# Fitting a nanobody to a helical surface

How does a binder grip a helical surface where small alanines and a glycine lie among polar side chains and charges of both signs? It has to cover nonpolar patches without leaving polar groups cut off from water and unpaired. That is the problem facing a 126-residue nanobody designed against a phage tail assembly chaperone-like domain-containing protein from Desulfocurvibacter africanus.

Target sequence: MAVESPAPSVDQLANAIRAKRDRRLAASDRYRLPDYPHADEAARQAWLGYRQALRNVPEQEGFPWSGANDPAVPWPAEPVGEQG

Starting nanobody: QVQLVESGGGPVEAGGSLRLSCAASGRTWLIVFMAWFRQAPGKEREFLSVLYLYDGPTSIADSVKGRFTMSRDPAKITVYLQMNGLKPEDTAVYYCAAGGAGRRLSVDSPESYDDWGQGTQVTVSS

Structure prediction before any mutation:
């Protein structure tokens, strides 16, 4: 049987983006807890901003582009350099 | 990108008050903190105040503490600088700046900010 996948629908592309957003939110859930021991206030703000930027990805012009791996998707960069 | 537009500058007599505004537009969800700086002729930009957008505190430079207060509009990405007891040495171009998530060394350094407004002139006459 020839395996030839049809092009993904707009809904499938959108759902892939939401799934990736949700995984990144889940991976960063600890940083929004009130008692998480951030190094300083700037570190806390960076994580809260990162998570808000993730929530906003589906609201951007062009959504859903060509899905979650499209370079045009404005994925926010994770905060860096605050450990150690 | 983020666009920042300052307003509210102008001439004012010594002892007077002004309130500066800075409205952000564009990709405003990328903003984590906003700050005010000023630059007098022939001098480097001077940090005045920073406000963290996610239920964070404000901080104000010692040189203007007690006279200047930074605040934000609760409904939109607009910050204010209330300036009271103005002196001739406060004459400068006042700049709004915004910084995003990422590596942080110091919020009082201009290098910590990704986006800047074009500035608004404040001139304090004696």
């Amino acid at each position: 049987m020839a395996v030839e996948s049809p092009a993904p629908s707009v809904d499938q592309l959108a759902n892939a983006i939401r799934a990736k957003r949700d995984r990144r939110l889940a991976a960063s859930d600890r940083y929004r807890l009130p008692d998480y021991p951030h190094a300083d206030e700037a570190a806390r703000q960076a994580w809260l901003g990162y998570r808000q930027a993730l929530r906003n990805v589906p609201e951007q012009e062009g959504f859903p582009w060509s899905g979650a791996n499209d370079p045009a998707v404005p994925w926010p960069a994770e905060p860096v350099g605050e450990q150690g | 990108q983020v666009q920042l537009v300052e307003s509210g500058g102008g001439p004012v007599e010594a002892g007077g008050s002004l309130r500066l505004s800075c409205a952000a537009s564009g990709r405003t969800w990328l903003i984590v903190f906003m700050a005010w700086f000023r630059q007098a002729p022939g001098k480097e930009r001077e940090f005045l105040s920073v406000l963290y957008l996610y239920d964070g505190p404000t901080s104000i430079a010692d040189s203007v503490k007690g006279r200047f207060t930074m605040s934000r509009d609760p409904a939109k990405i607009t910050v204010y600088l209330q300036m009271n007891g103005l002196k001739p040495e406060d004459t400068a171009v006042y700049y709004c700046a915004a910084g995003g998530a990422g590596r942080r060394l110091s919020v009082d350094s201009p290098e910590s900010y990704d986006d800047w407004g074009q500035g608004t002139q404040v001139t304090v006459s004696s």

All structures and outcomes here are computed predictions, and no binding has been measured. Numbering is sequential along each chain, without an antibody scheme.

The nanobody starts with all three binding loops, CDR1, CDR2 and CDR3, touching the target. Each step mutates the incumbent, the best design so far, and only a variant that improves on it is carried forward.

## Step 1

In CDR2, the mutations are leucine 53 to glycine, glycine 56 to glutamine and proline 57 to leucine. Leu53 makes a backbone hydrogen bond to target Gln45, Gly56 grazes target Glu41, Arg44 and Gln45, and Pro57 rests on that glutamate. What is the predicted effect on binding?

None. The pose shifts: Gly53 only brushes target Gln45, Gln56 finds no lasting partner, and Leu57 still meets target Glu41. New packing by binder Val32 and Phe33 may offset losses at Trp29 and Tyr54.

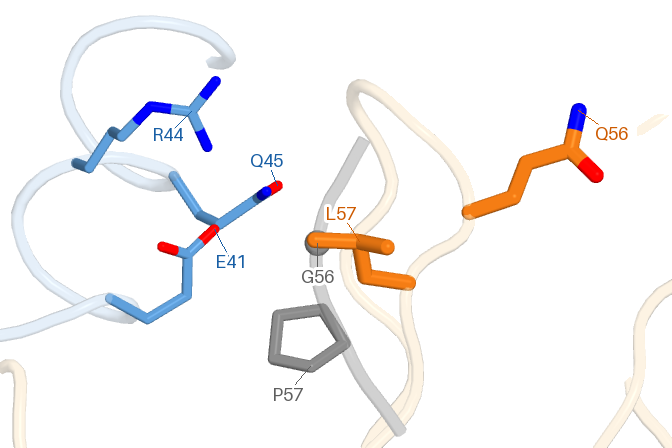
Proline 57 to leucine and glycine 56 to glutamine, with old side chains gray, new ones orange, and target Glu41, Arg44 and Gln45 blue. The close-ups each come from a single predicted structure, whose polar contacts are dashed; the description keeps to bonds found in a majority of the models.

## Step 2

This step changes tryptophan 29 to phenylalanine in CDR1, aspartate 55 to threonine in CDR2 and alanine 101 to glycine in CDR3. Trp29 lies against target Ala53, Asn56 and Gln60, Asp55 makes a backbone hydrogen bond to target Arg44, and Ala101 touches target Ala46. Does this help or harm predicted binding?

It harms it. No reliable pose emerges, and the loss cannot be assigned to any one mutation.

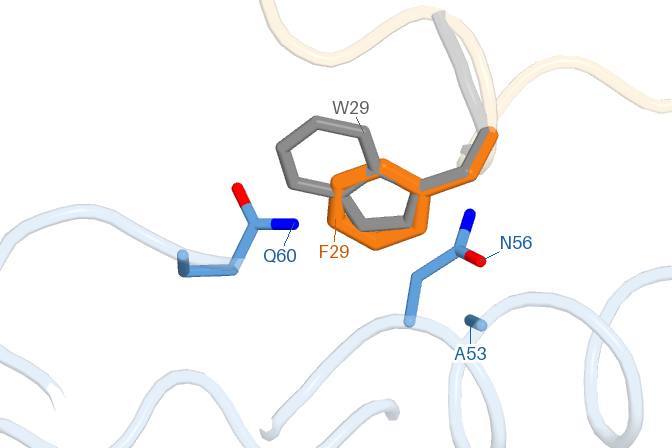
Tryptophan 29 to phenylalanine, overlaid on the earlier pose beside target Ala53, Asn56 and Gln60.

## Step 3

The mutation is tyrosine 54 to valine in CDR2. The tyrosine covers target Gln45, Leu48, Gly49 and Gln52, with backbone hydrogen bonds to Arg44 and Gln45. Does the swap undermine the incumbent's modelled grip?

Yes, severely, and the pose becomes uncertain. This design probably depends on the ring's reach along the helix, which valine cannot match.

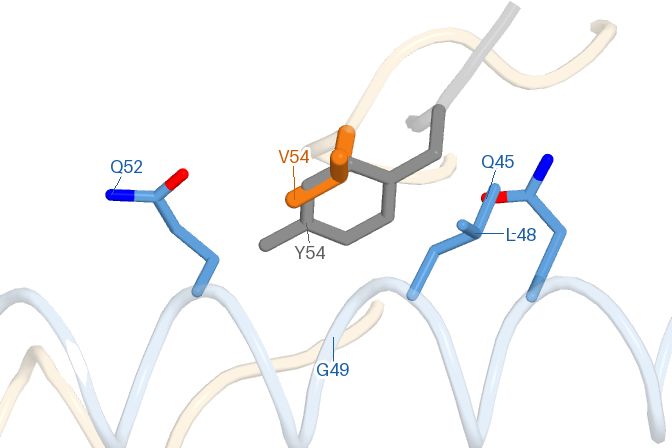
Tyrosine 54 to valine beside target Gln45, Leu48, Gly49 and Gln52.

## Step 4

Take tyrosine 54 to leucine, aspartate 55 to glutamate and alanine 101 to valine. The originals meet the target helix at Leu48 and its neighbors, Arg44 and Ala46, respectively. Is the variant predicted to bind less well than the incumbent?

Yes, far less well, with no dependable pose. Losing the ring may again matter, though the other mutations could contribute.

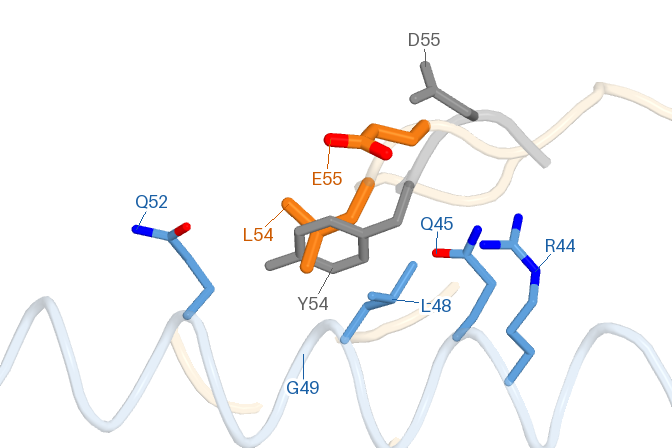
Tyrosine 54 to leucine and aspartate 55 to glutamate near target Arg44, Gln45 and Leu48.

## Step 5

CDR2 changes tyrosine 52 to aspartate, tyrosine 54 to phenylalanine and aspartate 55 to proline. Tyr52 sits against target Glu41, Ala42 and Gln45, while the other two make backbone hydrogen bonds to target Arg44. What word describes the computed consequence?

Decline, and a steep one. The placement is unreliable, but an acid near target Glu41 could be repelled, and proline could distort the loop.

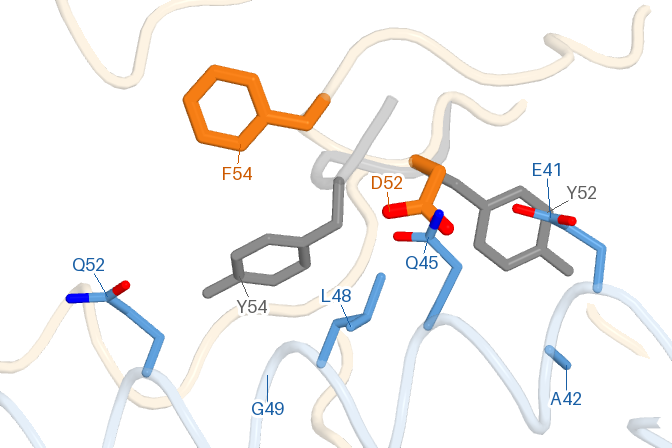
Tyrosine 54 to phenylalanine and tyrosine 52 to aspartate, overlaid on the earlier pose near target Glu41, Gln45 and Leu48.

## Step 6

Aspartate 108 to glutamate lengthens a CDR3 residue with no lasting target contact. Is that expected to help or harm binding?

Neither, really. Glutamate keeps the charge and also finds no partner, which probably explains the tie.

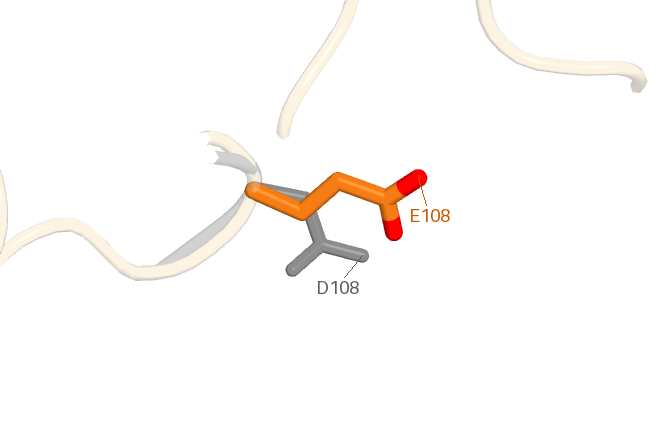
Aspartate 108 to glutamate, with no target residue near enough to draw.

## Step 7

Glycine 56 to serine adds a small side chain where CDR2 skims target Glu41, Arg44 and Gln45. Does it undermine predicted binding?

Yes, and the pose is left in doubt. Glycine's compactness or backbone freedom may suit the loop as it stands; glutamine is tolerated in step 1, but with two nearby mutations and a shifted pose.

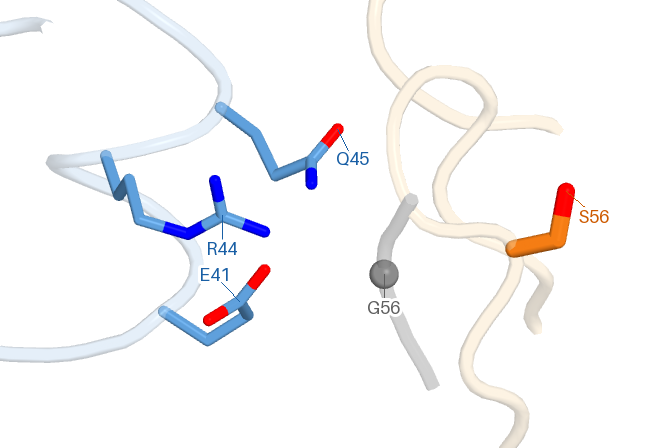
Glycine 56 to serine, overlaid on the earlier pose near target Glu41, Arg44 and Gln45.

## Step 8

Glycine 56 to leucine puts a nonpolar group at the same spot, beside target Glu41, Arg44 and Gln45. Is modelled binding weaker than the incumbent's?

Yes, much weaker. No trustworthy pose shows why, but an otherwise unchanged loop may struggle to fit leucine among these polar neighbors.

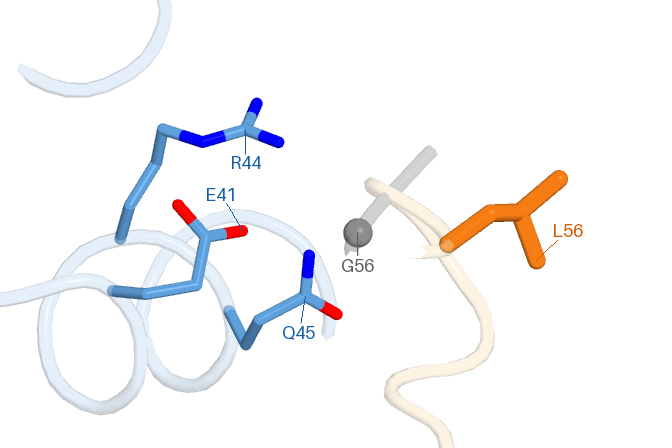
Glycine 56 to leucine, overlaid on the earlier pose near target Glu41, Arg44 and Gln45.

## Step 9

The mutations are tryptophan 29 to histidine, tyrosine 52 to lysine and glycine 56 to asparagine. The tryptophan covers target Ala53, Asn56 and Gln60; the other two lie by target Glu41 and Gln45. Briefly, what happens to predicted binding?

A large decline, with no clear placement. Trading two large rings for more polar groups plausibly costs packing, although no mutation is isolated.

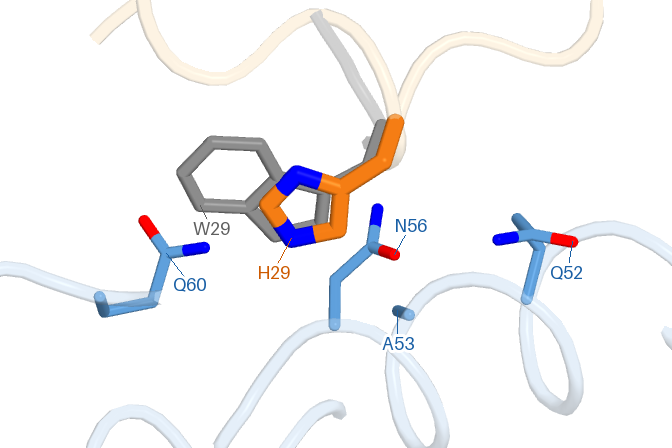
Tryptophan 29 to histidine, overlaid on the earlier pose near target Ala53, Asn56 and Gln60.

## Step 10

Consider tyrosine 52 to threonine, glycine 56 to threonine and glycine 102 to leucine. The first two positions adjoin target Glu41 and Gln45, and Gly102 in CDR3 grazes target Val80. Does the set help or harm computed binding?

It harms it greatly, leaving the pose unresolved. Either the missing ring or crowding at the former glycines could be responsible.

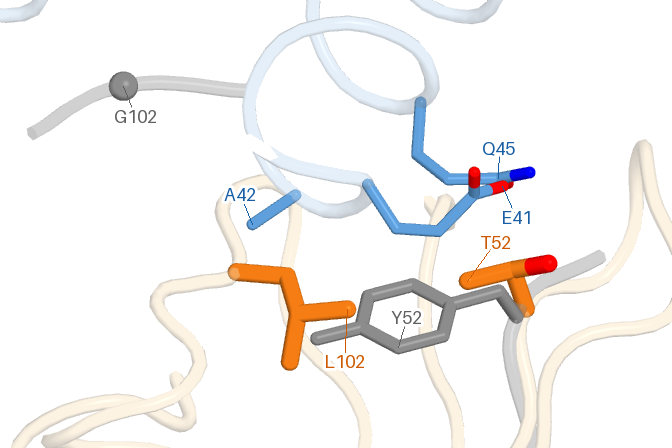
Tyrosine 52 to threonine and glycine 102 to leucine, overlaid on the earlier pose near target Glu41, Ala42 and Gln45.

## Step 11

Tyrosine 52 to arginine places a positive charge where the ring meets target Glu41, Ala42 and Gln45. Does this undermine the predicted interface?

Yes, badly, and no convincing pose forms. Despite the nearby glutamate, the position seems to favor aromatic packing, consistent with the losses in variants carrying aspartate, lysine or threonine here.

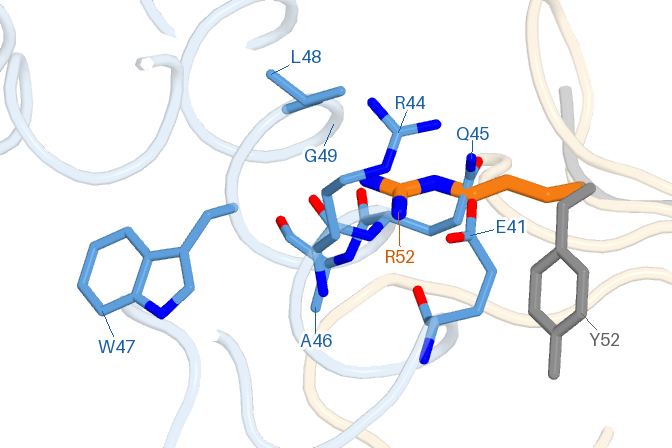
Tyrosine 52 to arginine, overlaid on the earlier pose near target Glu41, Arg44 and Gln45.

## Step 12

This variant combines valine 32 to isoleucine, glycine 56 to proline and alanine 101 to phenylalanine. Val32 in CDR1 touches target Gln45 and Ala46, Gly56 skims the helix near target Arg44, and Ala101 meets target Ala46. Is it expected to bind less well?

Yes, far less well. The pose is uncertain; extra bulk around target Ala46 and a stiffened CDR2 are both possible causes.

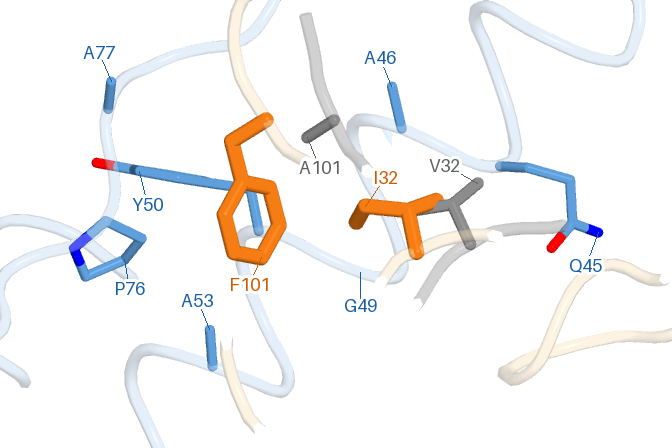
Alanine 101 to phenylalanine and valine 32 to isoleucine near target Gln45, Ala46, Gly49 and Tyr50.

## Step 13

Proline 57 to lysine replaces the CDR2 residue resting on target Glu41. What is the predicted consequence?

Improvement, and the variant becomes the incumbent. Lys57 forms a salt bridge with target Glu41, which may outweigh its closeness to the target's positive Arg44.

The pose also shifts. Binder Asp55 gains a hydrogen bond to target Gln45 while nearing the like-charged Glu41. Binder Val32 moves from target Gln45 to Gly49, and binder Tyr54 loses its backbone bond to the former and its packing on the latter.

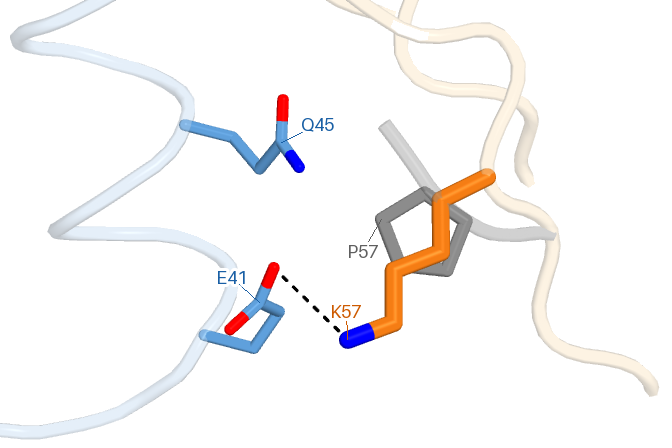
Proline 57 to lysine, with the binders superimposed beside target Glu41 and Gln45.

## Step 14

The mutations are phenylalanine 33 to tryptophan, tyrosine 54 to valine and leucine 105 to tyrosine. Phe33 in CDR1 covers target Ala42 and Ala46, Tyr54 now touches target Leu48 and Gln52, and Leu105 in CDR3 has no stable target partner. Do they help or harm predicted binding?

They help, and all three are carried forward. Trp33 covers the same alanines, Val54 keeps target Leu48, and Tyr105 makes no lasting contact. These contacts do not explain the gain. Valine, so costly in step 3, may be tolerated because the shifted pose relies less on Tyr54, or because the other mutations compensate.

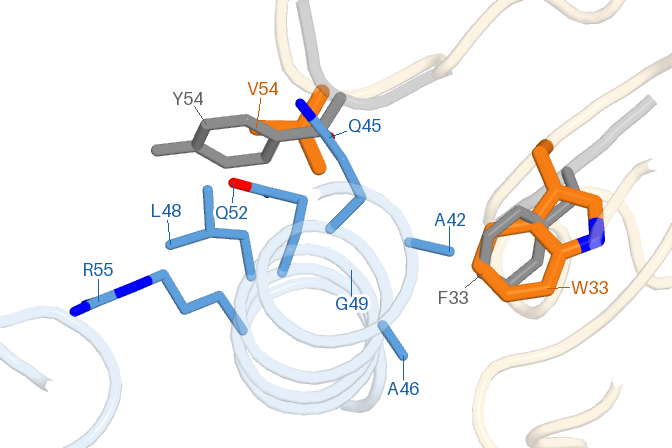
Tyrosine 54 to valine and phenylalanine 33 to tryptophan near target Ala42, Ala46, Leu48 and Gln52.

## Step 15

Take isoleucine 31 to leucine, tryptophan 33 to phenylalanine and valine 54 to glutamine. Ile31 in CDR1 has no consistent contact, Trp33 covers target Ala42 and Ala46, and Val54 meets target Leu48. Does this undermine modelled binding?

No, it keeps pace, and the incumbent stays. Phe33 loses the alanines, Gln54 touches target Gln52, and Leu31 remains unengaged. Compensation may come from binder Arg103, which gains a salt bridge to target Asp40 and contact with Ala42, and from binder Val32 regaining target Gln45.

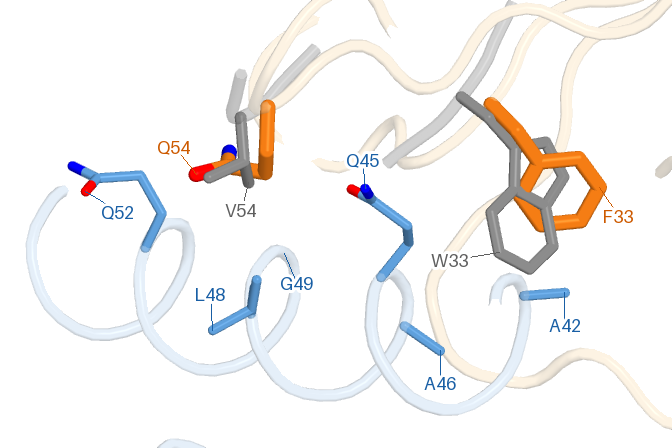
Valine 54 to glutamine and tryptophan 33 to phenylalanine near target Ala42, Ala46, Leu48 and Gln52.

## Step 16

Tryptophan 29 to phenylalanine now comes alone. In the incumbent, this CDR1 tryptophan touches target Gln60 and Pro74. Is the variant predicted to bind less well?

No, it is predicted to bind far better, and becomes the incumbent. Phe29 keeps both contacts and adds target Ala53, Asn56 and Val57, while binder Arg27 reaches target Pro74. The smaller ring probably seats more snugly between helix and loop. In step 2, the same mutation has two companions and a different background, either of which could account for that loss.

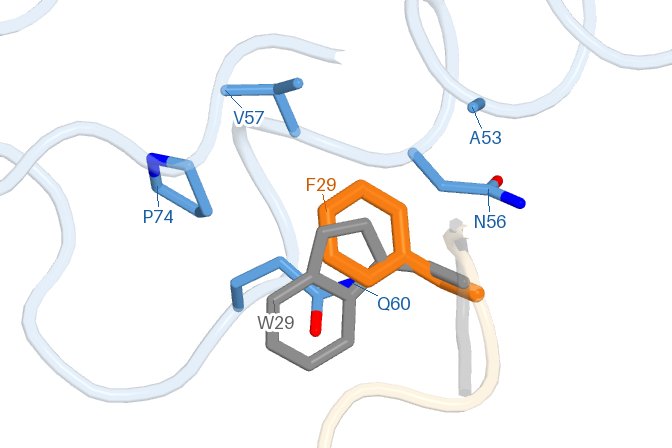
Tryptophan 29 to phenylalanine among target Ala53, Asn56, Val57, Gln60 and Pro74.

## Step 17

Lysine 57 to leucine replaces the side chain that pairs with target Glu41 and lies near target Arg44. What is the computed consequence for binding?

Essentially none, so lysine stays. Leu57 rests against target Glu41, and that packing, with relief from the nearby positive charge, may balance the lost salt bridge. The gain in step 13 may therefore owe something to removing proline.

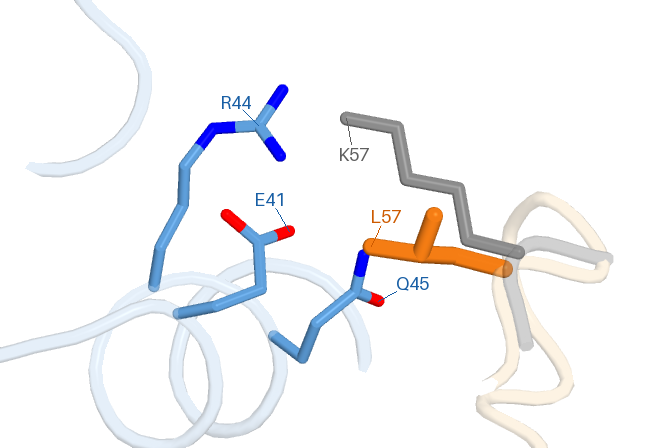
Lysine 57 to leucine beside target Glu41, Arg44 and Gln45.

## Step 18

Arginine 104 to glycine removes a CDR3 side chain that lightly brushes target Val80, Gly81 and Gln83. Does it help or harm predicted binding?

It harms it, so arginine stays. Gly104 grazes only target Val80. Such faint contacts explain little, though glycine may loosen the loop or forfeit a longer-range charge attraction.

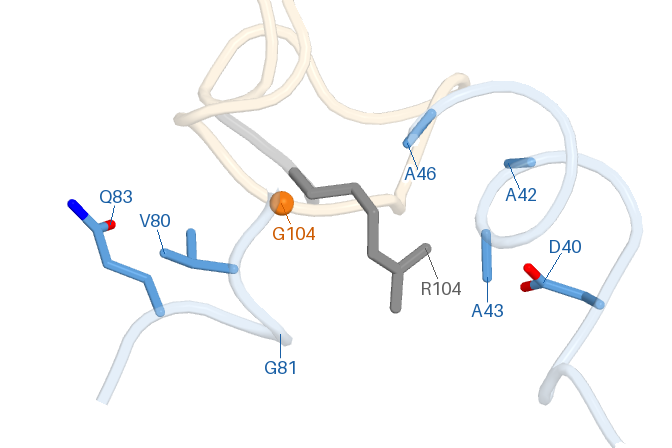
Arginine 104 to glycine near target Asp40, Val80, Gly81 and Gln83.

## What the target asks of a binder

The best design comes from step 16, differs from the start at Phe29, Trp33, Val54, Lys57 and Tyr105, and is predicted to bind far better, with a confidently modelled interface.

Final nanobody: QVQLVESGGGPVEAGGSLRLSCAASGRTFLIVWMAWFRQAPGKEREFLSVLYLVDGKTSIADSVKGRFTMSRDPAKITVYLQMNGLKPEDTAVYYCAAGGAGRRYSVDSPESYDDWGQGTQVTVSS

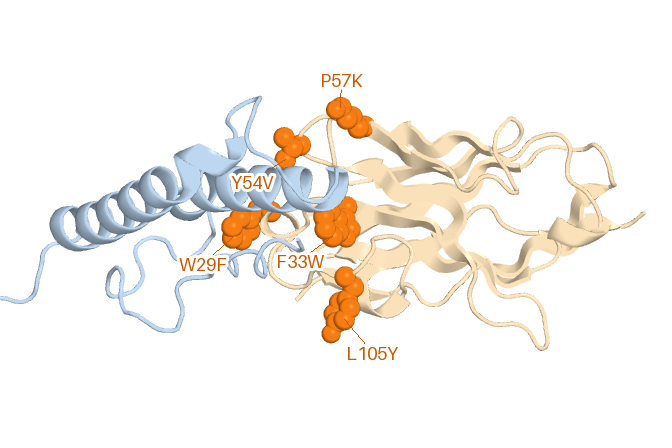
The final complex, with the target pale blue, the binder pale orange and side chains that differ from the start as orange spheres.

The predictions favor aromatic packing at both ends of the site: binder Phe29 among target Ala53, Val57 and Pro74, and binder Tyr52 against target Glu41, Ala42 and Gln45. Between them, Trp33 covers target Ala42 and Ala46, although its benefit is never isolated. Compact nonpolar residues fill in, with Val32 on target Gly49, Val54 on target Leu48, and Ala101 on target Tyr50 and Pro79. At the polar edge, binder Asp55 hydrogen-bonds to target Gln45, and either lysine or leucine serves at binder position 57.

They disfavor trading the binder's Tyr52 for a charged side chain, enlarging Gly56 on its own, or cutting Arg104 to glycine. They also favor judging each mutation in its setting, since valine at binder position 54 is very costly in the starting design yet belongs to the best one.